The target is an MmcQ/YjbR family DNA-binding protein from Actinomadura.

Target sequence: MGGLDDVRRTLLALPDTEEVPGRNGHTYFRTSGTIFTWVTEDERKAMVKAMRAEQSALVAEAPEIYEPGYSSGRFGWVVVHLAKVPADELAELLNEAWRLTHRPPRQR

Starting nanobody, numbered sequentially along the chain: QVQLQESGGGLVQAGGSLRLSCAASGNISNIVIMGWYRQAPGKERELVAGIIWFGYTEYADSVKGRFTISRDNAKNTVYLQMNSLKPEDTAVYYCAVNSNDDDLNFDEFEYWGQGTQVTVSS

The two are predicted to dock like this:
Amino acid sequence: MGGLDDVRRTLLALPDTEEVPGRNGHTYFRTSGTIFTWVTEDERKAMVKAMRAEQSALVAEAPEIYEPGYSSGRFGWVVVHLAKVPADELAELLNEAWRLTHRPPRQR
Amino acid sequence: QVQLQESGGGLVQAGGSLRLSCAASGNISNIVIMGWYRQAPGKERELVAGIIWFGYTEYADSVKGRFTISRDNAKNTVYLQMNSLKPEDTAVYYCAVNSNDDDLNFDEFEYWGQGTQVTVSS
């Protein structure tokens, strides 16, 4: 039910968000100059930026859908099986990854 | 602490190639971003190329198509393959890394190498 097309549809509708092809065949998405999601070359998995607590909760609740990825600082990336993830859950995760990353143009 | 050892610099004729290497040692379990910068005399230091642990790369426009950054995760080593070198590529090249970067970008680096000279003659 998920896939690269679902990721594109969700993310490219968001402000200041662009798709960047990688030399390694992965498809990357960035906002405000920072990568926050990418899809593997075979289009089976997405790596999605999340808070550490959310990473842990998703993996614990649905380990057949979510695997732990890299963790650094306050973030824990989630490996998402795109064929198994419900579309609404994928959209929520992608929107949250964007929200965690997008920087307002004005900071004083 | 992270220590950086750069190698591969030298003198080469225009059109030639060099491969720079930078090996990281010390507390290296958390190195997430590695990059190459250069500084020519009288100029500001500039990002040449950067790589994130999952393989995303960026390049300065002046080197796109000629330079390739890569990383060997098992060796904690970053490479810069420099092809079709031009005299304007002459500079000191610096390796830089971050061990923890919440934003995963190439704006600031914690650890820097001492630099290696690259000189491209006509």

All structures and outcomes here were computed, and none was confirmed by experiment.

The predicted grip of the Y56I variant on the target loosened. In the starting design, this CDR2 tyrosine lay against target V20, Y28 and I35, with a backbone hydrogen bond to Y28 and another hydrogen bond to R30. With isoleucine, the binder could not be placed reliably, perhaps because a short branched side chain replaces neither the ring nor its hydroxyl. The starting design remained the parent.

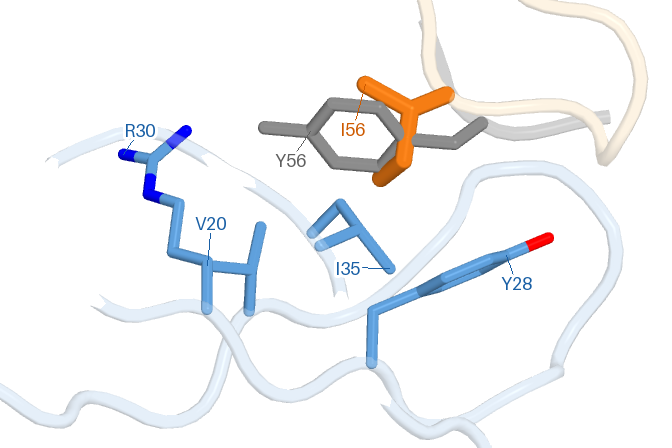
Y56I with target V20, Y28, R30 and I35, showing the old side chain in gray, the new one in orange and target residues in blue. These views use one predicted model apiece and draw its polar contacts as dashes; some don't hold up in repeat predictions, and the text doesn't count them.

Here's what V32I did to this binder: it kept predicted affinity about the same. The CDR1 valine rested on target Y70. Isoleucine offers similar chemistry with one more carbon, but the variant's pose was too uncertain to say whether that contact survived. Valine stayed.

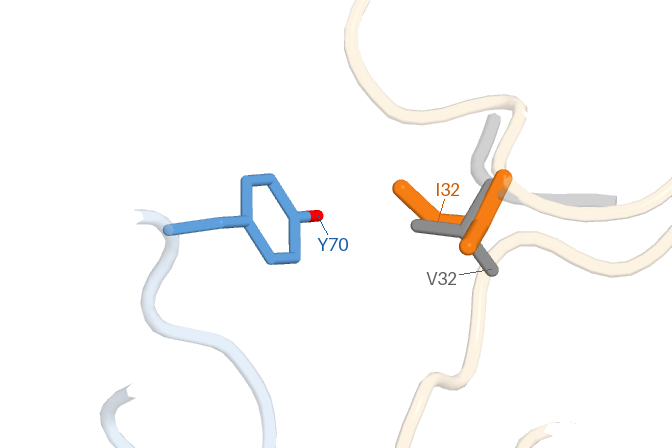
V32I beside target Y70.

Introducing S99R into the binder left its computed affinity roughly where it was. Neither serine nor arginine at this CDR3 position made a consistent contact with the target, so the added charge had no evident partner. The swap was not adopted.

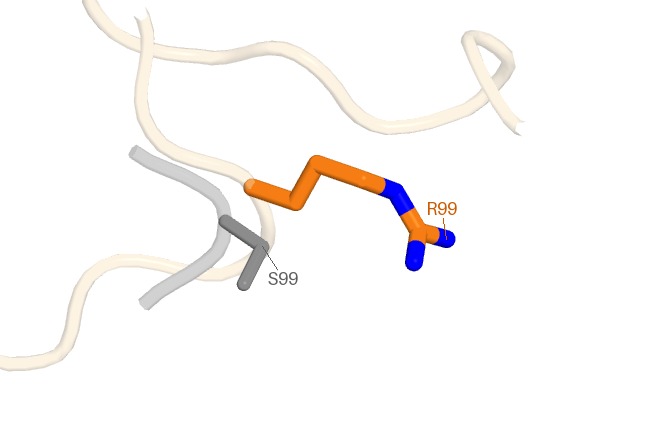
S99R, with no target residue near enough to draw.

The prediction for F54R was weaker binding. The CDR2 phenylalanine sat among target Y28, I35, W38 and W77, with a backbone hydrogen bond to Y28. The arginine variant found no convincing pose, probably because such an aromatic, oily patch offers little compensation for stripping water from a charge. The parent kept F54.

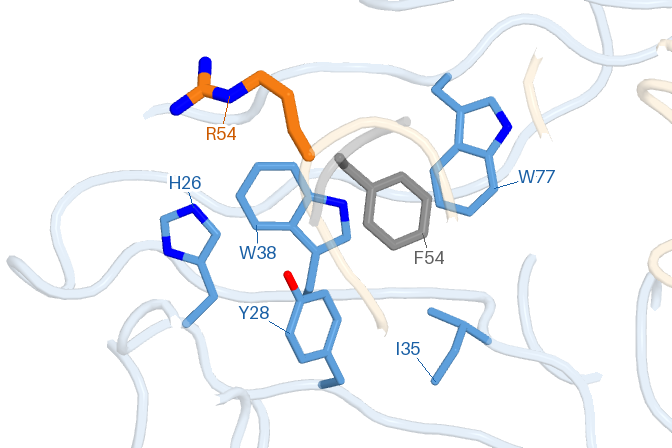
F54R laid onto the earlier design's pose, with target H26, Y28, I35, W38 and W77.

Carrying W53F, the binder was expected to attach more firmly. Both rings at this CDR2 position leaned on target Y70, and elsewhere binder Y59 lost its hydrogen bond to target R23. The smaller ring may have fitted more comfortably, though the contacts do not show why. This variant became the parent.

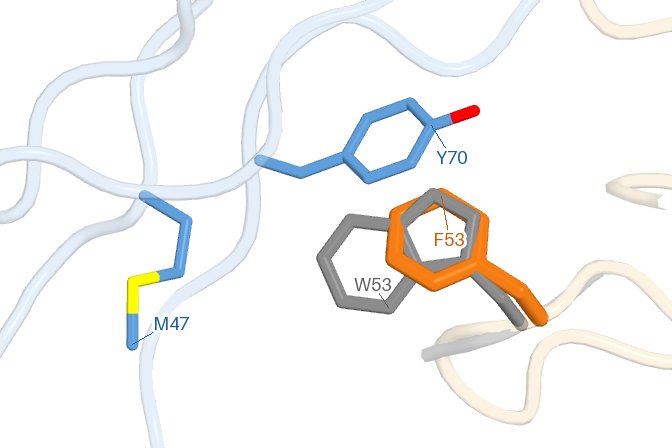
W53F with target M47 and Y70.

The modelled grip of the N105R variant tightened. The CDR3 asparagine had only grazed target G33 and T34, whereas arginine hydrogen-bonded to the backbone of target S32 and lay against G33. Its greater length presumably brought hydrogen-bond donors within reach of that loop's main chain. N105R was carried forward alongside W53F.

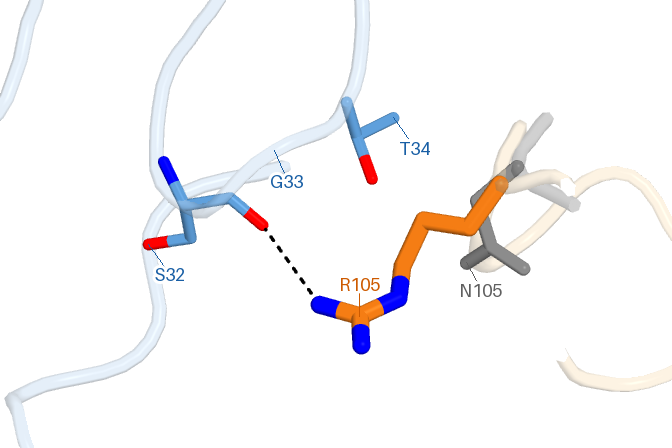
N105R with target S32, G33 and T34.

Here's what E58D/D102T/D103G did: it lowered predicted affinity sharply. In the parent, E58 in CDR2 formed a salt bridge with target R30, while D102 and D103 in CDR3 paired with target R74 and R103, respectively. With one acid shortened and two removed, no dependable pose emerged. Lost charge pairing is a plausible cause, but no single swap can be blamed, and all were dropped.

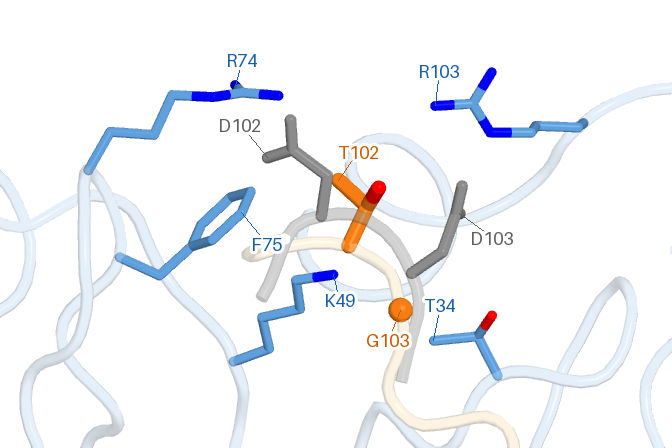
D102T and D103G with target T34, K49, R74, F75 and R103.

Introducing F54K greatly lowered the computed affinity. In this parent, the CDR2 ring was surrounded by target Y28, I35, W38, Y70 and W77, and the lysine variant had no well-defined placement. As with arginine, a flexible cation seemed a poor substitute for a flat nonpolar ring, and the parent stood.

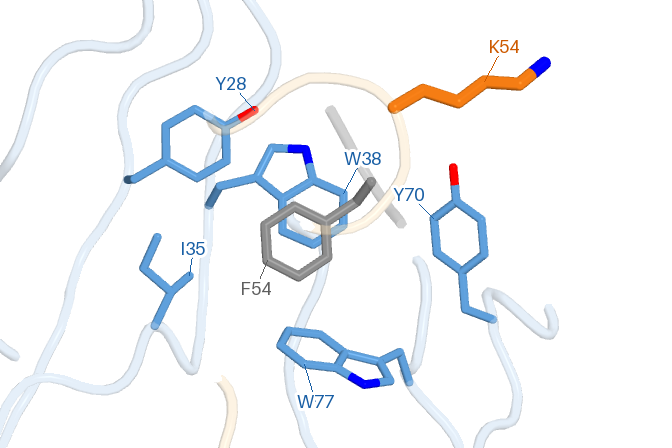
F54K laid onto the earlier design's pose, with target Y28, I35, W38, Y70 and W77.

S99R, now on the W53F/N105R parent, was predicted to strengthen binding. The CDR3 arginine still had no lasting contact with the target, but the pose shifted. Binder V32 came to rest on target Y70, and binder F54 gained backbone hydrogen bonds to target N24 and Y28 while leaving Y70 and W77. Binder D101 also stopped packing against target S72. Since the same swap had been neutral earlier, I read the effect as indirect and dependent on the surrounding sequence. W53F/S99R/N105R became the parent.

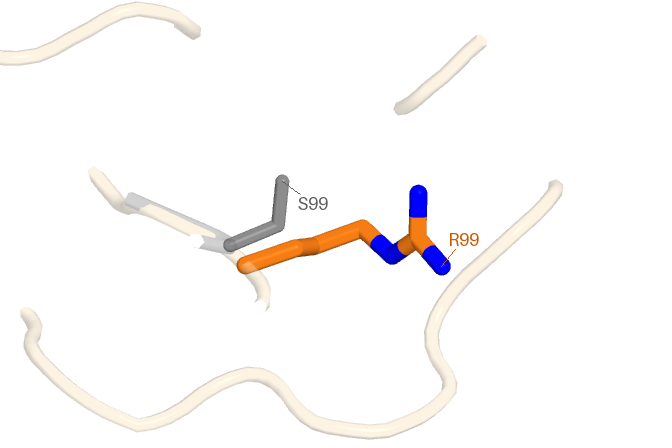
S99R with the old binder laid onto the new pose and no target residue close enough to draw.

Carrying I28T/I52L/D103V, the binder was expected to attach far less firmly. Position 28 in CDR1 stayed out of steady contact, L52 in CDR2 brushed target I35, and V103 in CDR3 made a backbone hydrogen bond to target T34, where the aspartate had only skimmed T34 and F75. Binder Y59 gained packing against target R23. However, backbone hydrogen bonds from binder F54 to target N24 and binder D101 to target Y70 disappeared, as did binder L104's packing on Y70. Those losses may have outweighed the gains, and the variant was set aside.

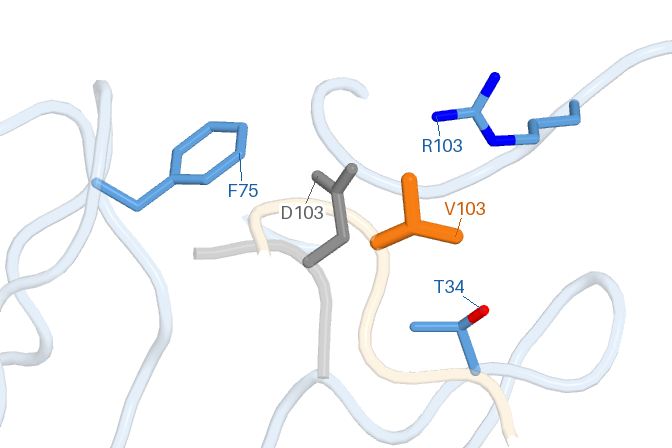
D103V with target T34, F75 and R103.

The predicted grip of the D102S variant loosened. In this parent, the CDR3 aspartate lay against target S72, G73 and F75, and serine kept only S72 and F75. The shorter reach, or the loss of negative charge near target R74, could account for the drop. D102 stayed.

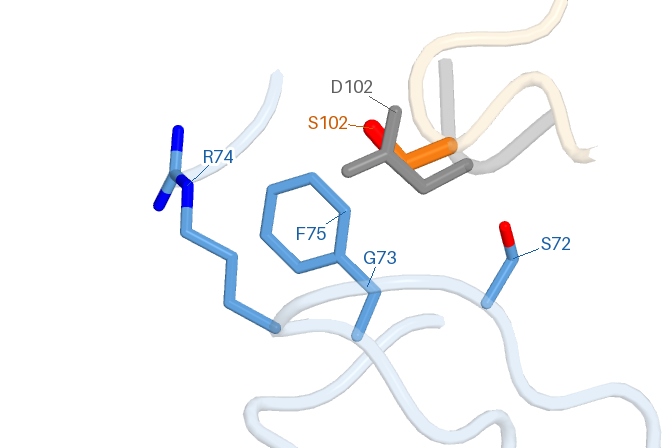
D102S with target S72, G73, R74 and F75.

Here's what I33T did: it lowered modelled affinity. Neither side chain at this CDR1 position engaged the target consistently, yet the pose moved. Binder F54 lost its backbone hydrogen bonds to target N24 and Y28, and binder D101 lost its own to target Y70. The effect was presumably indirect, and the parent was retained.

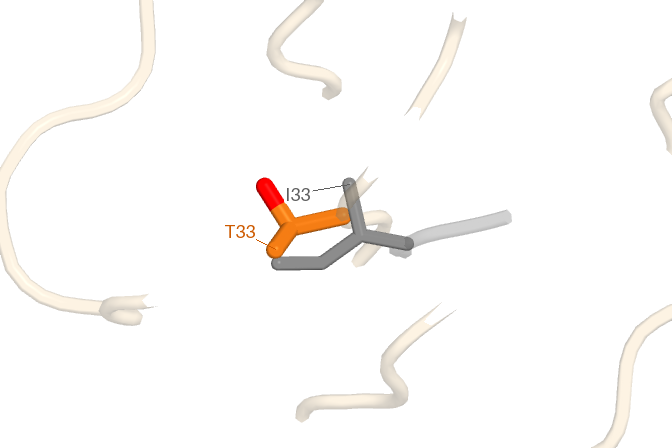
I33T, with no target residue near enough to draw.

Introducing I52L/N100D/D103V cut the computed affinity steeply. L52 in CDR2 found no regular partner. In CDR3, position 100 traded a backbone hydrogen bond to target S72 for a bond to the backbone of target G73, and position 103 kept only its glancing contact with target T34. In the shifted pose, binder Y59 and R105 settled against target R23 and G33, respectively. Binder F54 and Y56 both lost backbone hydrogen bonds to target Y28, and F54 also lost the one to target N24. Poorer CDR2 seating may have contributed, and the set was not kept.

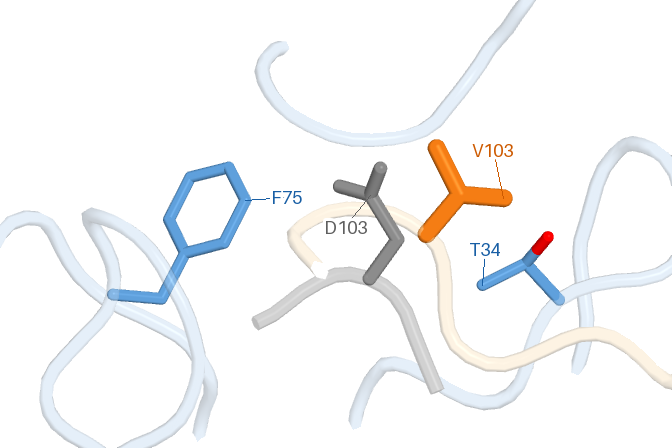
D103V with target T34 and F75.

The prediction for Y56F/N100D/L104I was much weaker binding. In CDR2, F56 still covered target V20, Y28 and I35 but lacked the tyrosine's hydrogen bonds to Y28 and R30. In CDR3, position 100 lost its bond to target S72, and I104 merely brushed target G33 and T34, whereas leucine had rested on Y70 and W77. As the pose shifted, binder Y59 met target R23, but binder V32 and D101 lost contacts with target Y70, and binder F54 lost its bond to target N24. The cost could not be assigned to one swap, and none was kept.

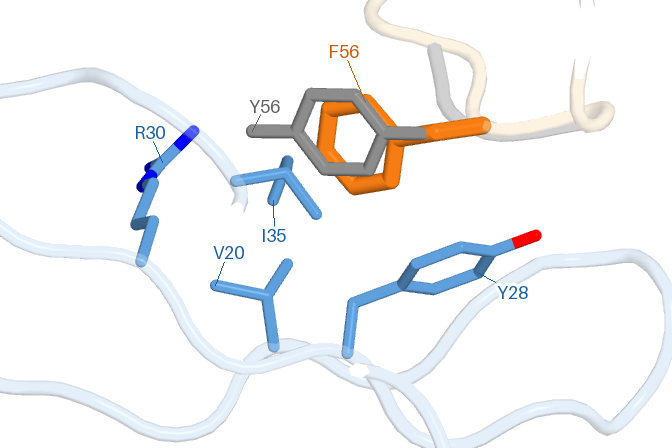
Y56F with target V20, Y28, R30 and I35.

Carrying I33T/I52L/D103V, the binder was expected to attach more firmly. The new side chains did little directly: T33 in CDR1 had no stable contact, L52 in CDR2 grazed target I35, and V103 in CDR3 grazed target T34 and R103. The pose shifted, however. Binder N30 gained a hydrogen bond to the backbone of target G73, while binder F53 and F54 reached target S72 and Y70, respectively. Binder V32 left Y70, and F54 gave up its backbone bonds to target N24 and Y28, so those bonds were apparently dispensable. I33T had hurt alone, and I52L/D103V had fared badly in other company, which suggests that the combination mattered. This became the parent.

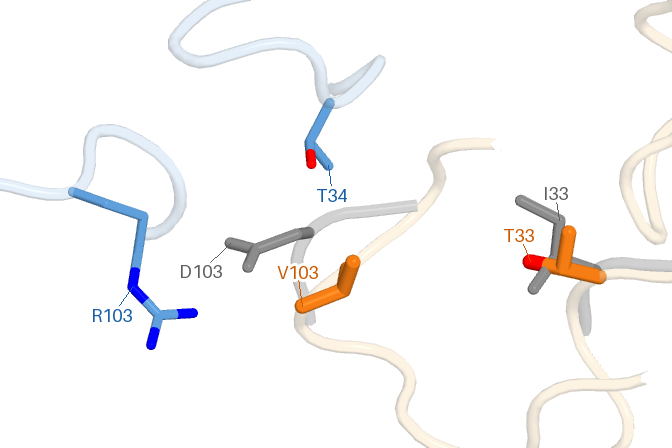
D103V and I33T with target T34 and R103, the old binder laid onto the new pose.

The modelled grip of the N30S variant loosened. The CDR1 asparagine's hydrogen bond to the backbone of target G73 vanished, probably because serine was too short to span the gap. New packing of binder L52 on target I35 and binder D102 on target F75 did not appear to compensate, so the asparagine stayed.

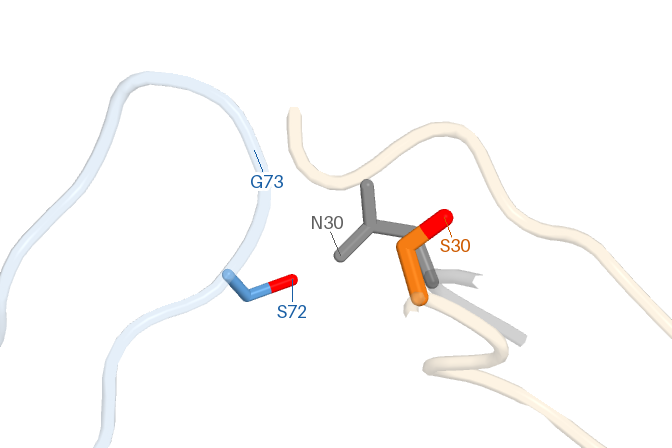
N30S with target S72 and G73.

Here's what L52Y/Y56F/T57Q did: it lowered predicted affinity a great deal. All three swaps lay in CDR2. Y52 made fuller contact with target I35 than leucine had and hydrogen-bonded to its backbone, while Q57, like threonine, only skimmed target R23. Binder F56 kept target Y28 and I35 but lost V20 and the hydrogen bond to R30. The missing hydroxyl is my suspect, although Y56F was never tested alone. The parent was unchanged.

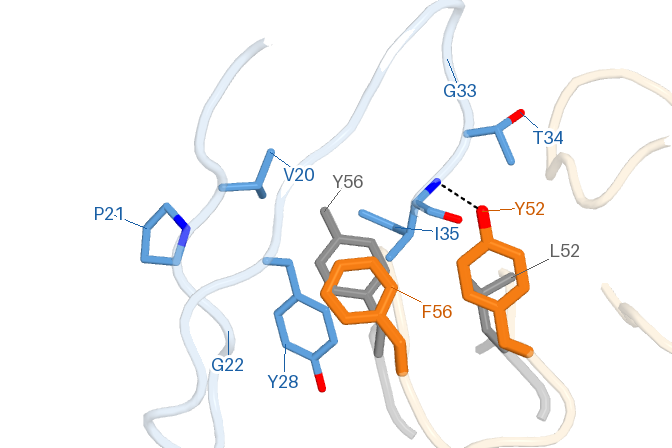
Y56F and L52Y with target residues including V20, Y28, T34 and I35.

Introducing F54D lowered the computed affinity severely. The CDR2 phenylalanine had nestled among target Y28, I35, W38, Y70 and W77, and the aspartate variant gave no trustworthy pose. Charges of both signs had now fared poorly here, pointing to a need for nonpolar bulk. F54 was retained.

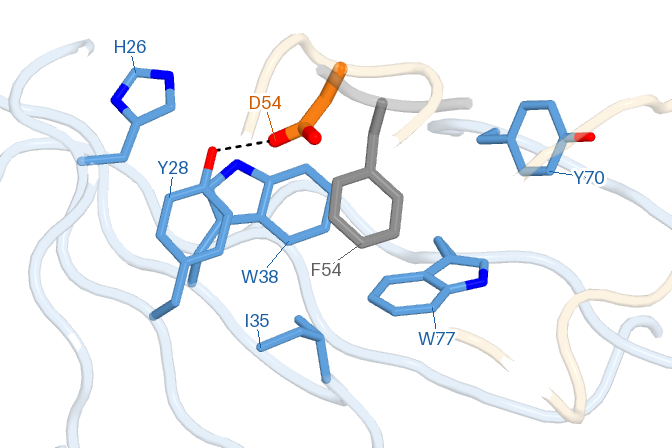
F54D laid onto the earlier design's pose is not implied here; the view shows F54D with target H26, Y28, I35, W38, Y70 and W77.

D101Y/D102S/V103I was predicted to weaken binding greatly. In the parent's CDR3, D101 lay against target S72 and F75 and hydrogen-bonded to the backbone of G73 and R74. Binder D102 formed a salt bridge with target R74, while V103 made only light contact with target T34 and R103. The variant could not be positioned with confidence, plausibly because both acids facing that loop were gone, and it was discarded.

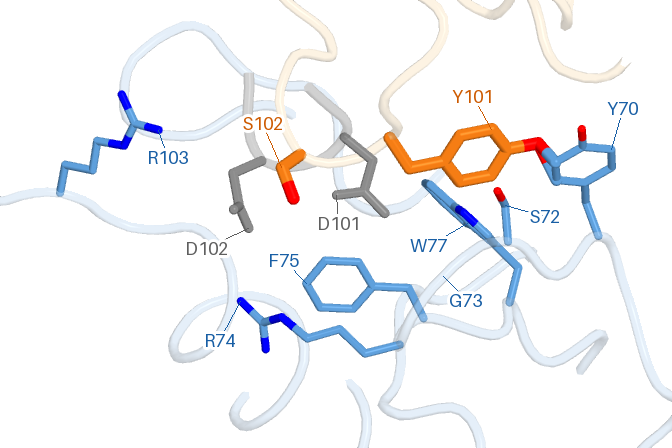
D101Y and D102S with target residues including S72, G73, R74 and F75.

The best design overall was I33T/I52L/W53F/S99R/D103V/N105R. It was predicted to bind far better than the starting nanobody, with moderate confidence in its modelled interface.

Final sequence: QVQLQESGGGLVQAGGSLRLSCAASGNISNIVTMGWYRQAPGKERELVAGILFFGYTEYADSVKGRFTISRDNAKNTVYLQMNSLKPEDTAVYYCAVNRNDDVLRFDEFEYWGQGTQVTVSS

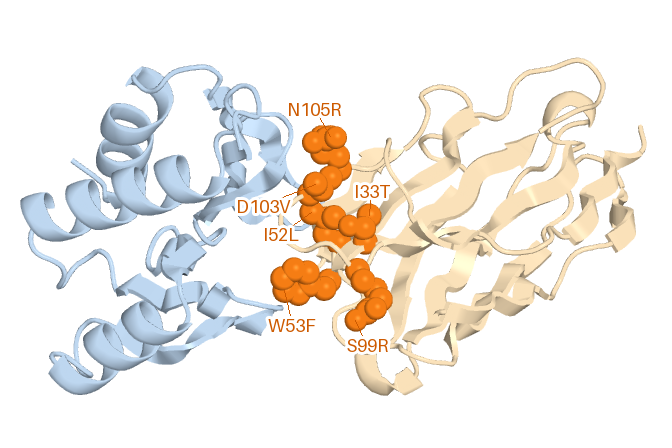
The whole final complex, with the target in pale blue, the binder in pale orange and side chains that differ from the start as orange spheres.

The predictions favored an aromatic CDR2 laid across the target's strands. Binder position 54 wanted a nonpolar ring among target Y28, I35, W38, Y70 and W77. Position 56 did best with tyrosine, which covered target V20, Y28 and I35 while hydrogen-bonding to R30. At position 53, phenylalanine was preferred to tryptophan against target Y70.

Around that core, the favored side chains were polar and long enough to reach a partner. Binder E58 and D102 paired with target R30 and R74, and binder N30 and D101 bonded to the backbone of the target loop at G73. Arginine was preferred at binder position 105, beside target S32 and G33. An acid at binder position 103 was not essential.

The changes to avoid were a charge at binder position 54, replacing Y56, shortening N30 or D102 to serine, and altering several interface acids together. Swaps at binder positions 33, 52, 99 and 103 made little direct contact in the best design and helped only in particular combinations, so they need to be judged afresh on each parent.